Designing a minibinder against a Lachnospiraceae DUF3848 protein

The target is a DUF3848 domain-containing protein from Lachnospiraceae.

Target sequence: MEEKIQSLYQKLRDISALYLIYRMQNNVEQVKKIIPEIQEFVLWFLDENRFGVEEELYQGMCQNIIVILDDILQAMEQEDIVLLHDAVAYGLMEYLQLFVEEEQEEGTDDNL

Starting binder sequence: SSKIVEEIVDFIEELLKESEEAANLVIILINLFLFSIEEEEEDDDEEEDEEEKEEKKELKKVLRKMLKEVKAEYLQ

Predicted complex (target, then binder):
């Protein structure tokens, strides 16, 4: 699962960078292609308390990630590229980052 | 045709058995998945796979049916 999370994180970071830096306006189309991977991560997170934190904290994280998914859905329905970027970059990717071991450059540079 | 797609559908069905709050999550997941498979098939490779198109149409039909049932049964 960790390798899938790493791959998903890199894909979303690339989409976010294309939006912010290269001003591409196709993030809705790009995210559509990877929704199954997003859903797999979310279901994996909701299936078990992966960090072993207090149950109230875990439930709060679960509720937040569901809100993030709902924001992504709304952005897709409305074709709102700004809302989608915000929900991805400042929502979903922050949860993915909790499980991503940041390899200092080698992993990222090899695929870019 | 991916194994990930089948796993998501199976998990959605299991969630439907558990609770009304799971119904909201299921609705979000189904709608998101519909967006991912409604992507236009641009095949400039001259590869015409009618079976894949038919499988996608059938999957969309099943998902839309599940969406209607969840809304009617759990959010009514």
């Amino acid at each position: 699962m960790e390798e899938k999370i790493q791959s998903l994180y890199q894909k979303l970071r690339d989409i976010s960078a294309l939006y912010l830096i290269y001003r591409m306006q196709n993030n809705v189309e790009q995210v559509k292609k990877i929704i199954p991977e997003i859903q797999e991560f979310v279901l994996w997170f909701l299936d078990e308390n992966r960090f072993g934190v207090e149950e109230e904290l875990y439930q709060g994280m679960c509720q937040n990630i569901i809100v993030i998914l709902d924001d992504i859905l709304q952005a897709m329905e409305q074709e709102d590229i700004v809302l989608l970027h915000d929900a991805v970059a400042y929502g979903l990717m922050e949860y993915l980052q909790l499980f991503v071991e940041e390899e200092q450059e080698e992993g990222t540079d090899d695929n870019l | 045709s991916s194994k990930i797609v089948e796993e998501i559908v199976d998990f959605i069905e299991e969630l439907l058995k558990e609770s009304e709050e799971a119904a909201n999550l299921v609705i979000i997941l189904i709608n998101l998945f519909l967006f991912s498979i409604e992507e236009e098939e641009e095949d400039d490779d001259e590869e015409e796979d009618e079976e894949e198109k038919e499988e996608k149409k059938e999957l969309k039909k099943v998902l839309r049916k599940m969406l209607k049932e969840v809304k009617a049964e759990y959010l009514q």

All structures and binding effects described here are computed, not measured.

1. Does a binder carrying Ile4 to Tyr, Leu32 to Gln and Ser36 to Asp bind the target more tightly than the starting design does? Prediction: No, less tightly. Neither design can be placed reliably on the target, so contacts cannot explain the loss. Making the binder's second helix more polar at 32 and 36 may contribute, but the mutations cannot be separated. The starting design remains the current lead.

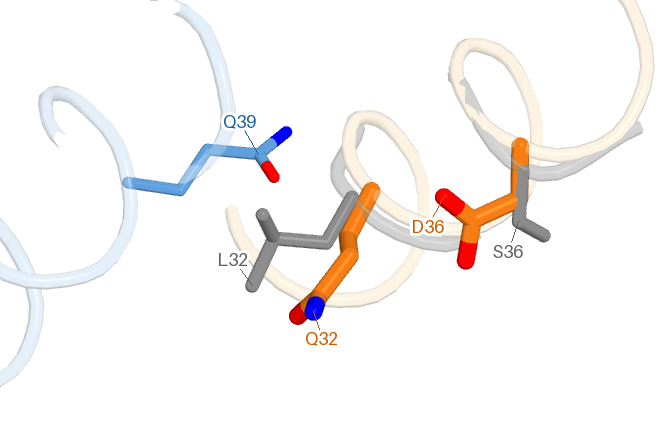
Leu32 to Gln and Ser36 to Asp near target Gln39, with the old binder overlaid on the new pose, old side chains in gray, new ones in orange and target residues in blue. Throughout, dashed lines are the polar contacts of just the one model drawn; some don't hold up in repeat predictions, and the text doesn't count them.

2. True or false: relative to the current lead, Ile8 to Leu would favor binding. Prediction: False; binding would be about the same. The mutation reshapes a hydrophobic side chain in the binder's first helix, and the leucine makes no lasting contact with the target. It is not kept.

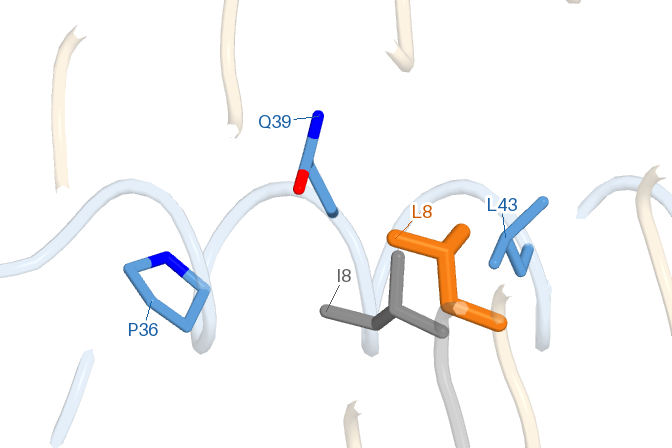
Ile8 to Leu, with target Pro36, Gln39 and Leu43.

3. Should Glu39 to Asp be avoided? Prediction: Not necessarily; it is roughly neutral. The shorter acid, on the binder's second helix, lies against target Lys32 and forms a salt bridge with it. The charges suit each other, but the pairing brings no clear advantage, and the current lead stays.

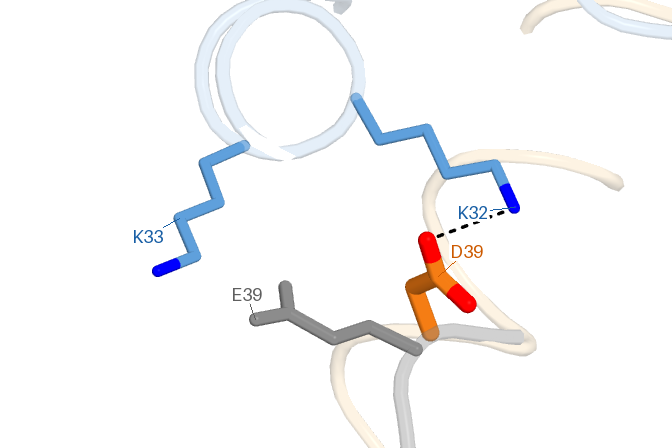
Glu39 to Asp, with target Lys32 and Lys33.

4. How does the candidate with Leu25 to Trp, Phe33 to Asn and Glu39 to Asp stack up against the current lead on binding? Prediction: Behind it. There is no dependable binding geometry to interpret. Since Asp39 is neutral alone, suspicion falls on the other two second-helix mutations. All three are dropped.

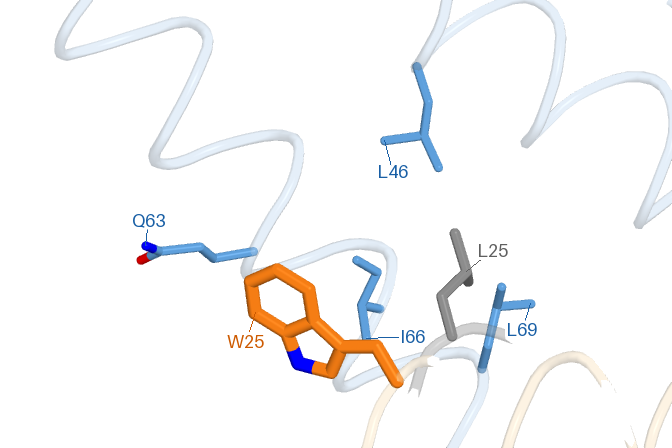
Leu25 to Trp, with target Leu46, Gln63, Ile66 and Leu69.

5. Is complex formation favored or disfavored by Leu25 to Phe, Ile28 to Pro and Leu32 to Phe? Prediction: Disfavored. The binder's position remains uncertain. Proline cannot donate a backbone hydrogen bond and may distort the second helix, although either new ring could also be responsible. The candidate is set aside.

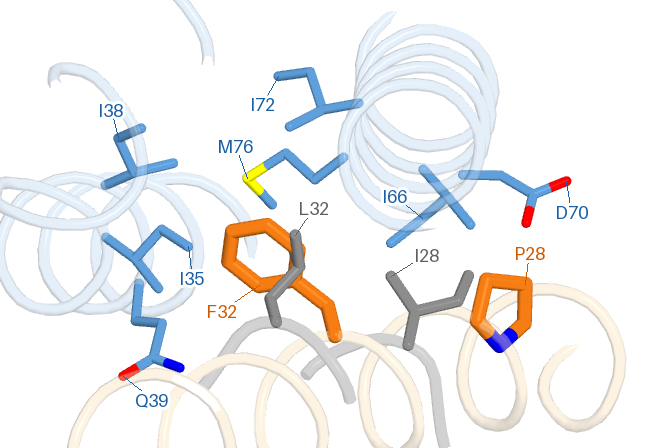
Leu32 to Phe and Ile28 to Pro, with target residues including Ile35, Gln39, Ile66, Asp70 and Met76.

6. Does the Leu32 to Ile variant bind more tightly than the current lead does? Prediction: No, less tightly. No reliable contacts are available for either design. The two side chains are equal in size and both hydrophobic, which suggests that shape matters at this position. The binder keeps Leu32.

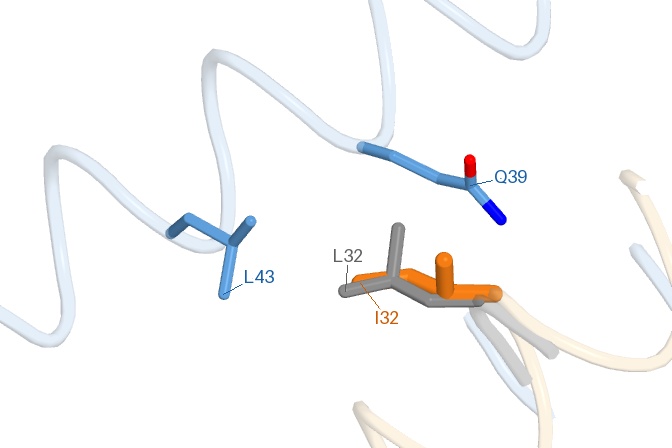
Leu32 to Ile, with target Gln39 and Leu43 and the old binder overlaid on the new pose.

7. True or false: Glu7 to Gln, Ile28 to His and Phe35 to Tyr would together favor binding. Prediction: False; they would disfavor it. The binder's first helix loses a charge, and two hydrophobic sites on its second gain polar groups. Without a trustworthy model of the complex, the cause is unclear. None is kept.

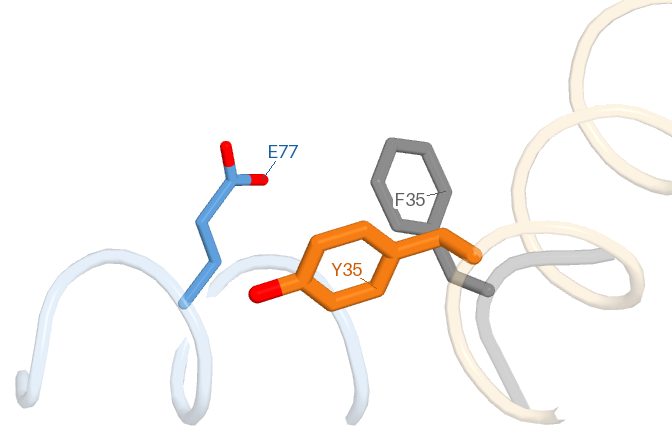
Phe35 to Tyr, with target Glu77 and the old binder overlaid on the new pose.

8. Should Phe11 to Trp be avoided? Prediction: Not necessarily; it makes little difference. With a larger aromatic group on its first helix, the binder still has no well-defined place on the target. The current lead is unchanged.

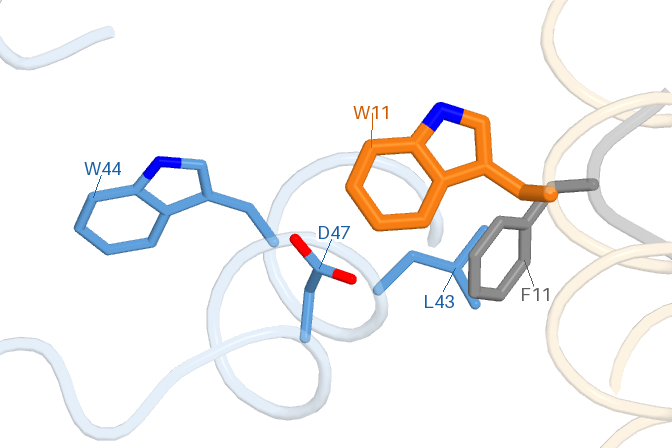
Phe11 to Trp, with target Leu43, Trp44 and Asp47.

9. How does the Phe33 to Thr variant compare with the current lead on binding? Prediction: Ahead of it. The previously uncertain complex now has a defined arrangement, in which Thr33 on the binder's second helix hydrogen-bonds to target Gln39. A small side chain with a hydroxyl plausibly suits that glutamine better than a bulky nonpolar ring does. This candidate becomes the current lead.

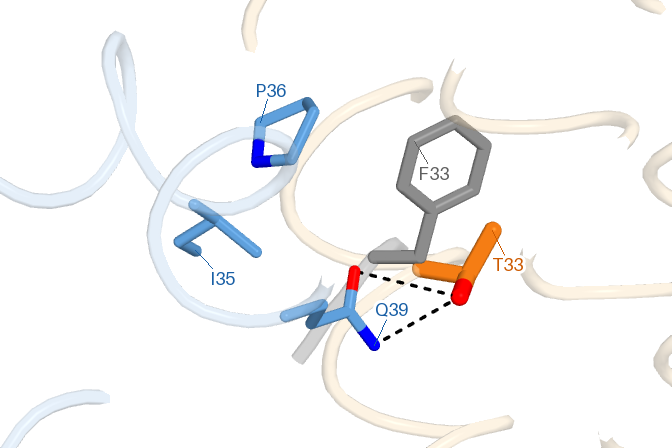
Phe33 to Thr, with target Ile35, Pro36 and Gln39.

10. Is complex formation favored or disfavored by Glu20 to Pro, Ser36 to Tyr and Glu39 to Gln? Prediction: Favored. Binder Tyr36 keeps serine's contacts with target Ile35 and Pro36 and also reaches target Lys33. Binder Gln39 rests on target Lys32 as the glutamate did, while loop position 20 has no persistent contact before or after. Elsewhere, binder Leu29 meets target Gln39, and binder Ile4, Ile8 and Leu25 lose touch with target Glu40, Leu43 and Ile66, respectively. The broad tyrosine ring could explain the gain, but it is not tested alone. All three mutations carry forward.

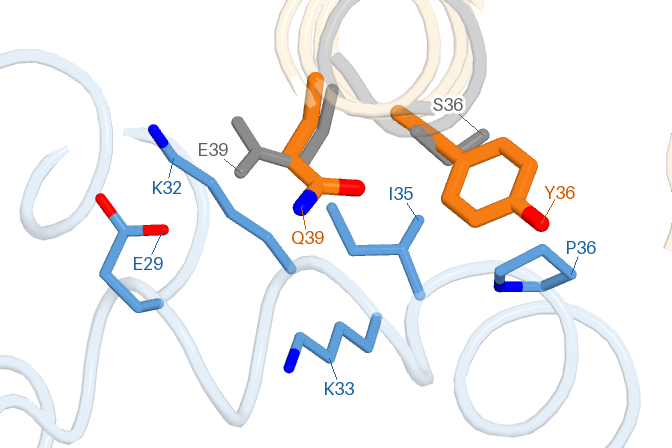
Ser36 to Tyr and Glu39 to Gln, with target Glu29, Lys32, Lys33, Ile35 and Pro36.

11. Does the Leu32 to Ala variant bind more tightly than the current lead does? Prediction: No, far less tightly. Binder Leu32 sits against a hydrophobic patch formed by target Ile35, Leu69 and Leu73. With alanine, the binder can no longer be placed reliably. A methyl group is probably too small to fill this site, which points to leucine as an anchor. Leu32 stays.

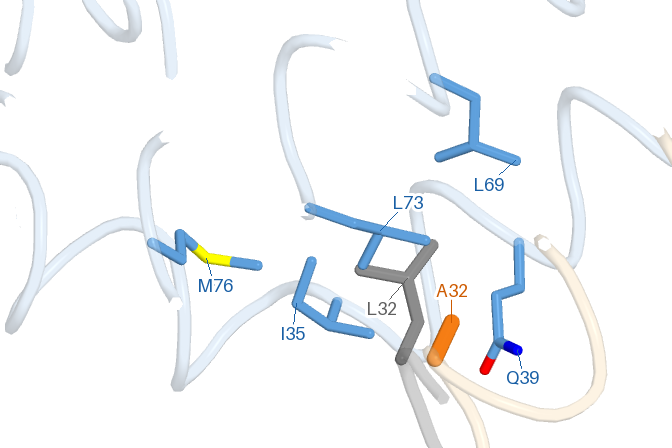
Leu32 to Ala, with target Ile35, Gln39, Leu69, Leu73 and Met76.

12. True or false: relative to the current lead, Leu32 to Thr would favor binding. Prediction: False; it would disfavor binding. Threonine touches target Gln39 instead of the hydrophobic patch, and binder Asn31 loses target Leu73. Binder Leu25 regains target Ile66 and binder Gln39 hydrogen-bonds to target Lys32, but these gains apparently cannot make up for a shorter, more polar anchor. The mutation is dropped.

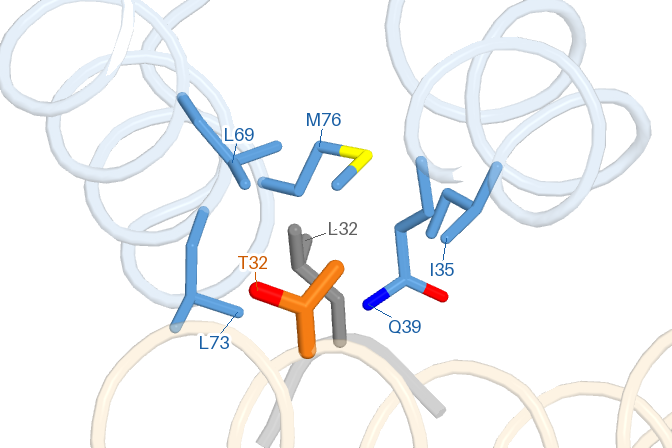
Leu32 to Thr, with target Ile35, Gln39, Leu69, Leu73 and Met76.

13. Should Phe35 to Ile be avoided? Prediction: No, it boosts binding. On the binder's second helix, phenylalanine contacts target Lys32, Met76 and Glu77. Isoleucine keeps the first two and trades the glutamate for the target's own Ile35, probably a better partner for a nonpolar side chain. A salt bridge also appears between binder Asp43 and target Lys33. This candidate is now the current lead.

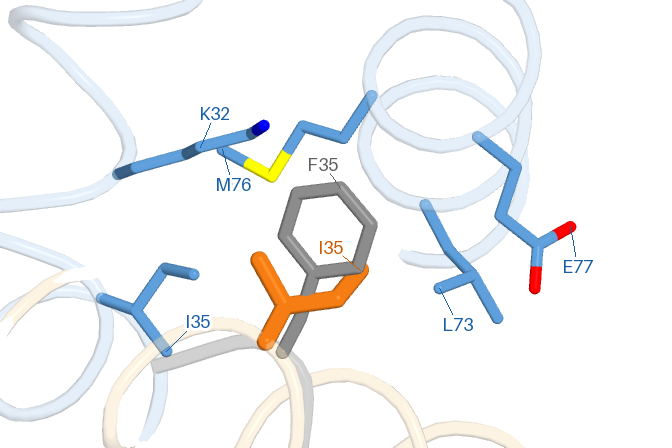
Phe35 to Ile, with target Lys32, Ile35, Leu73, Met76 and Glu77.

14. How does the candidate with Phe11 to Leu, Lys56 to Tyr and Gln76 to Asn stack up against the current lead? Prediction: Ahead of it. Binder Leu11 lies against target Leu43, as the phenylalanine did. Positions 56, in the third helix, and 76, at the chain's end, engage the target in neither version. Binder Glu7 is no longer close to target Glu40, which may ease charge repulsion, while binder Leu32 loses contact with target Gln39 and binder Gln39 with target Lys33. No single mutation can be credited, and all three join the current lead.

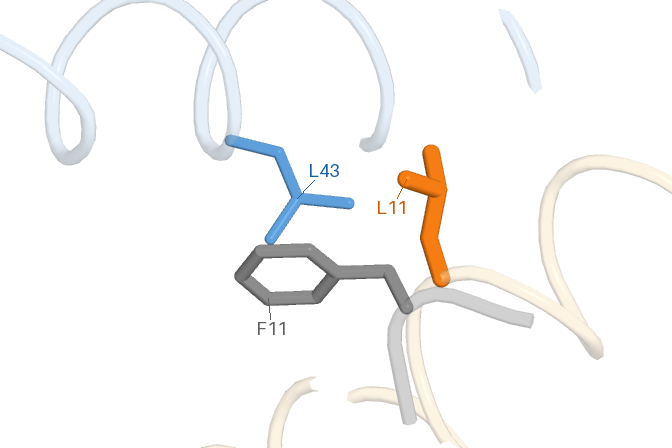
Phe11 to Leu, with target Leu43.

15. Is complex formation favored or disfavored by Leu29 to Phe? Prediction: Disfavored. Leu29, on the binder's second helix, touches target Gln39 and makes a backbone hydrogen bond to it. Phenylalanine keeps both interactions and adds target Val42, Leu43 and Leu69, while binder Asp43 gains a salt bridge to target Lys33. These contacts do not explain the loss, though the rigid ring may fit awkwardly. Leu29 stays.

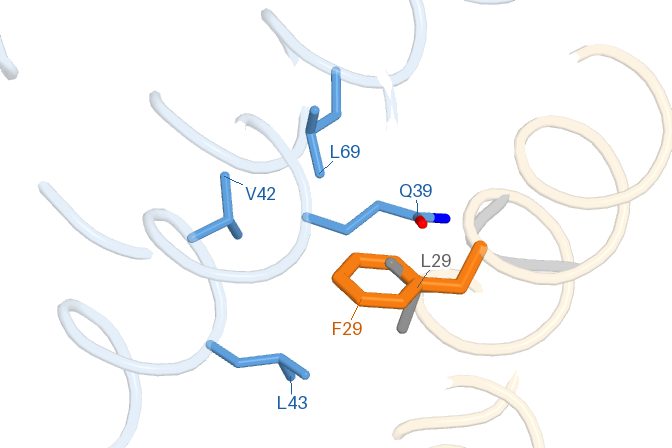
Leu29 to Phe, with target Gln39, Val42, Leu43 and Leu69.

16. Does the candidate with Ile4 to Lys, Leu32 to Tyr and Ile35 to Glu bind more tightly than the current lead does? Prediction: No, far less tightly. In the lead, binder Ile4 touches target Pro36, binder Leu32 covers the hydrophobic patch, and binder Ile35 meets target Lys32, Ile35 and Met76. After the mutations, no dependable complex remains. Two charges and a large hydroxyl-bearing ring likely suit these mostly nonpolar sites poorly, though each one's share is unknown. The candidate is discarded.

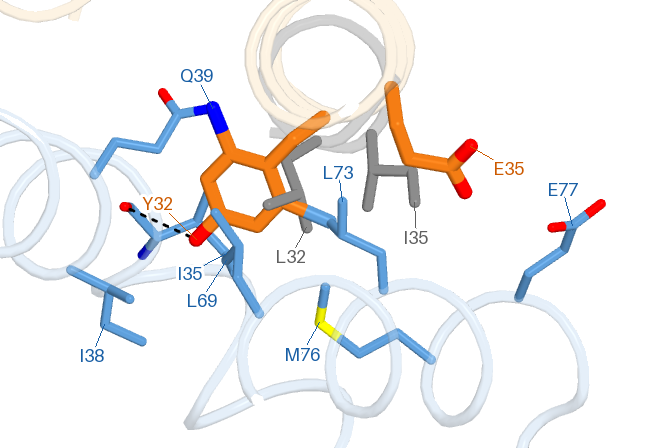
Leu32 to Tyr and Ile35 to Glu, with target residues including Ile35, Leu69, Leu73, Met76 and Glu77.

17. True or false: relative to the current lead, Leu29 to Met would favor binding. Prediction: False; binding would be essentially unaffected. Methionine preserves the interactions with target Gln39 and, like phenylalanine, reaches target Val42, Leu43 and Leu69. Its flexibility may make it easier to accommodate than the ring, but the extra contact brings no clear benefit. It is not adopted.

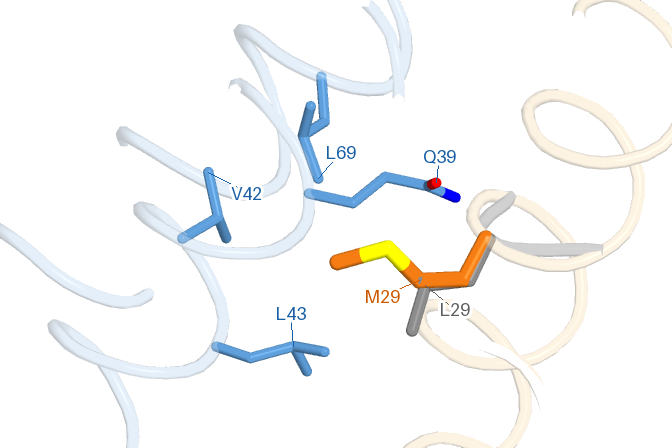
Leu29 to Met, with target Gln39, Val42, Leu43 and Leu69.

18. Should Ala72 to Glu be avoided? Prediction: Not necessarily; it is about neutral. Neither residue makes sustained contact with the target from this site on the binder's third helix, so the new charge probably has little to act on. The current lead stands.

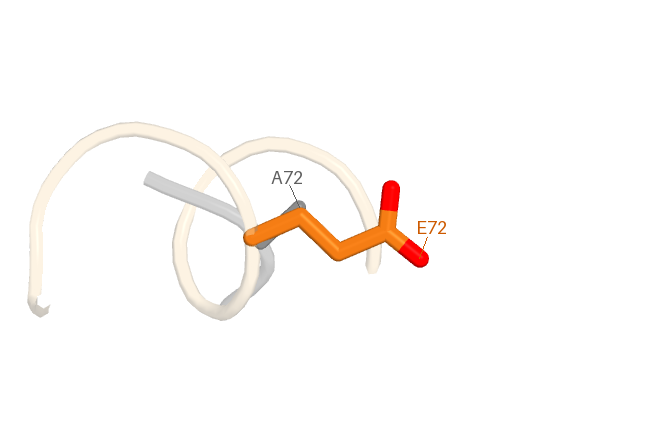
Ala72 to Glu, with no target residue near enough to show.

19. How does the candidate with Ile27 to Val, Leu29 to Met and Asn31 to Arg compare with the current lead on binding? Prediction: Roughly level. On the binder's second helix, position 27 stays out of the interface, and Met29 again extends to target Val42, Leu43 and Leu69. Arg31 keeps asparagine's contact with target Leu73 and adds a salt bridge to target Glu77. The cost of drawing those charges away from water may offset their attraction. The mutations are not kept.

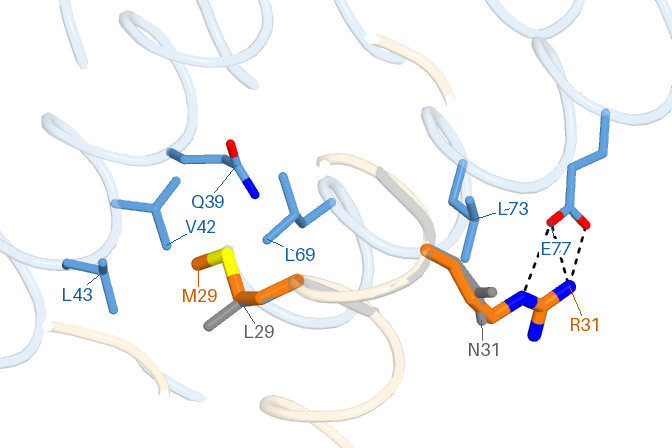
Leu29 to Met and Asn31 to Arg, with target Gln39, Val42, Leu43, Leu69, Leu73 and Glu77.

The best design overall is candidate 14, predicted to bind far better than the starting design and with a well-defined interface. It carries Phe11 to Leu, Glu20 to Pro, Phe33 to Thr, Phe35 to Ile, Ser36 to Tyr, Glu39 to Gln, Lys56 to Tyr and Gln76 to Asn.

Final binder sequence: SSKIVEEIVDLIEELLKESPEAANLVIILINLTLIYIEQEEEDDDEEEDEEEKEEYKELKKVLRKMLKEVKAEYLN

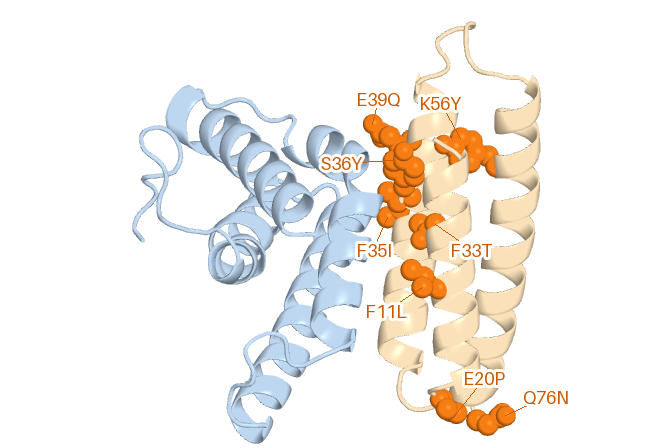
The whole final complex, with the target in pale blue, the binder in pale orange and side chains that differ from the start as orange spheres.

Against this target, the predictions favor a largely hydrophobic face on the binder's second helix, centered on a leucine at 32 that meets target Ile35, Leu69 and Leu73. Beside it, they favor a small hydrogen-bonding threonine at 33 for target Gln39, and isoleucine over phenylalanine at 35 for target Lys32, Ile35 and Met76. Binder Tyr36, covering target Lys33, Ile35 and Pro36, and binder Gln39, on target Lys32, are supported only as part of a group.

Along the same helix, binder Leu25 meets target Leu46 and Ile66, binder Ile28 meets target Leu69, Asp70 and Leu73, and binder Asn31 also touches target Leu73. Position 29 accepts leucine or methionine against target Gln39. From the first helix, the aliphatic Ile4, Ile8 and Leu11 contact target Pro36, Gln39 and Leu43, respectively.

The predictions argue against shortening the side chain at binder position 32 or branching it next to the backbone, and against phenylalanine at 29 or 33. Proline or histidine at 28 and charges at 4 and 35 are also suspect, though tested only in combination. Extra contacts and salt bridges do not reliably improve predicted binding here, where the fit of each side chain appears to matter more.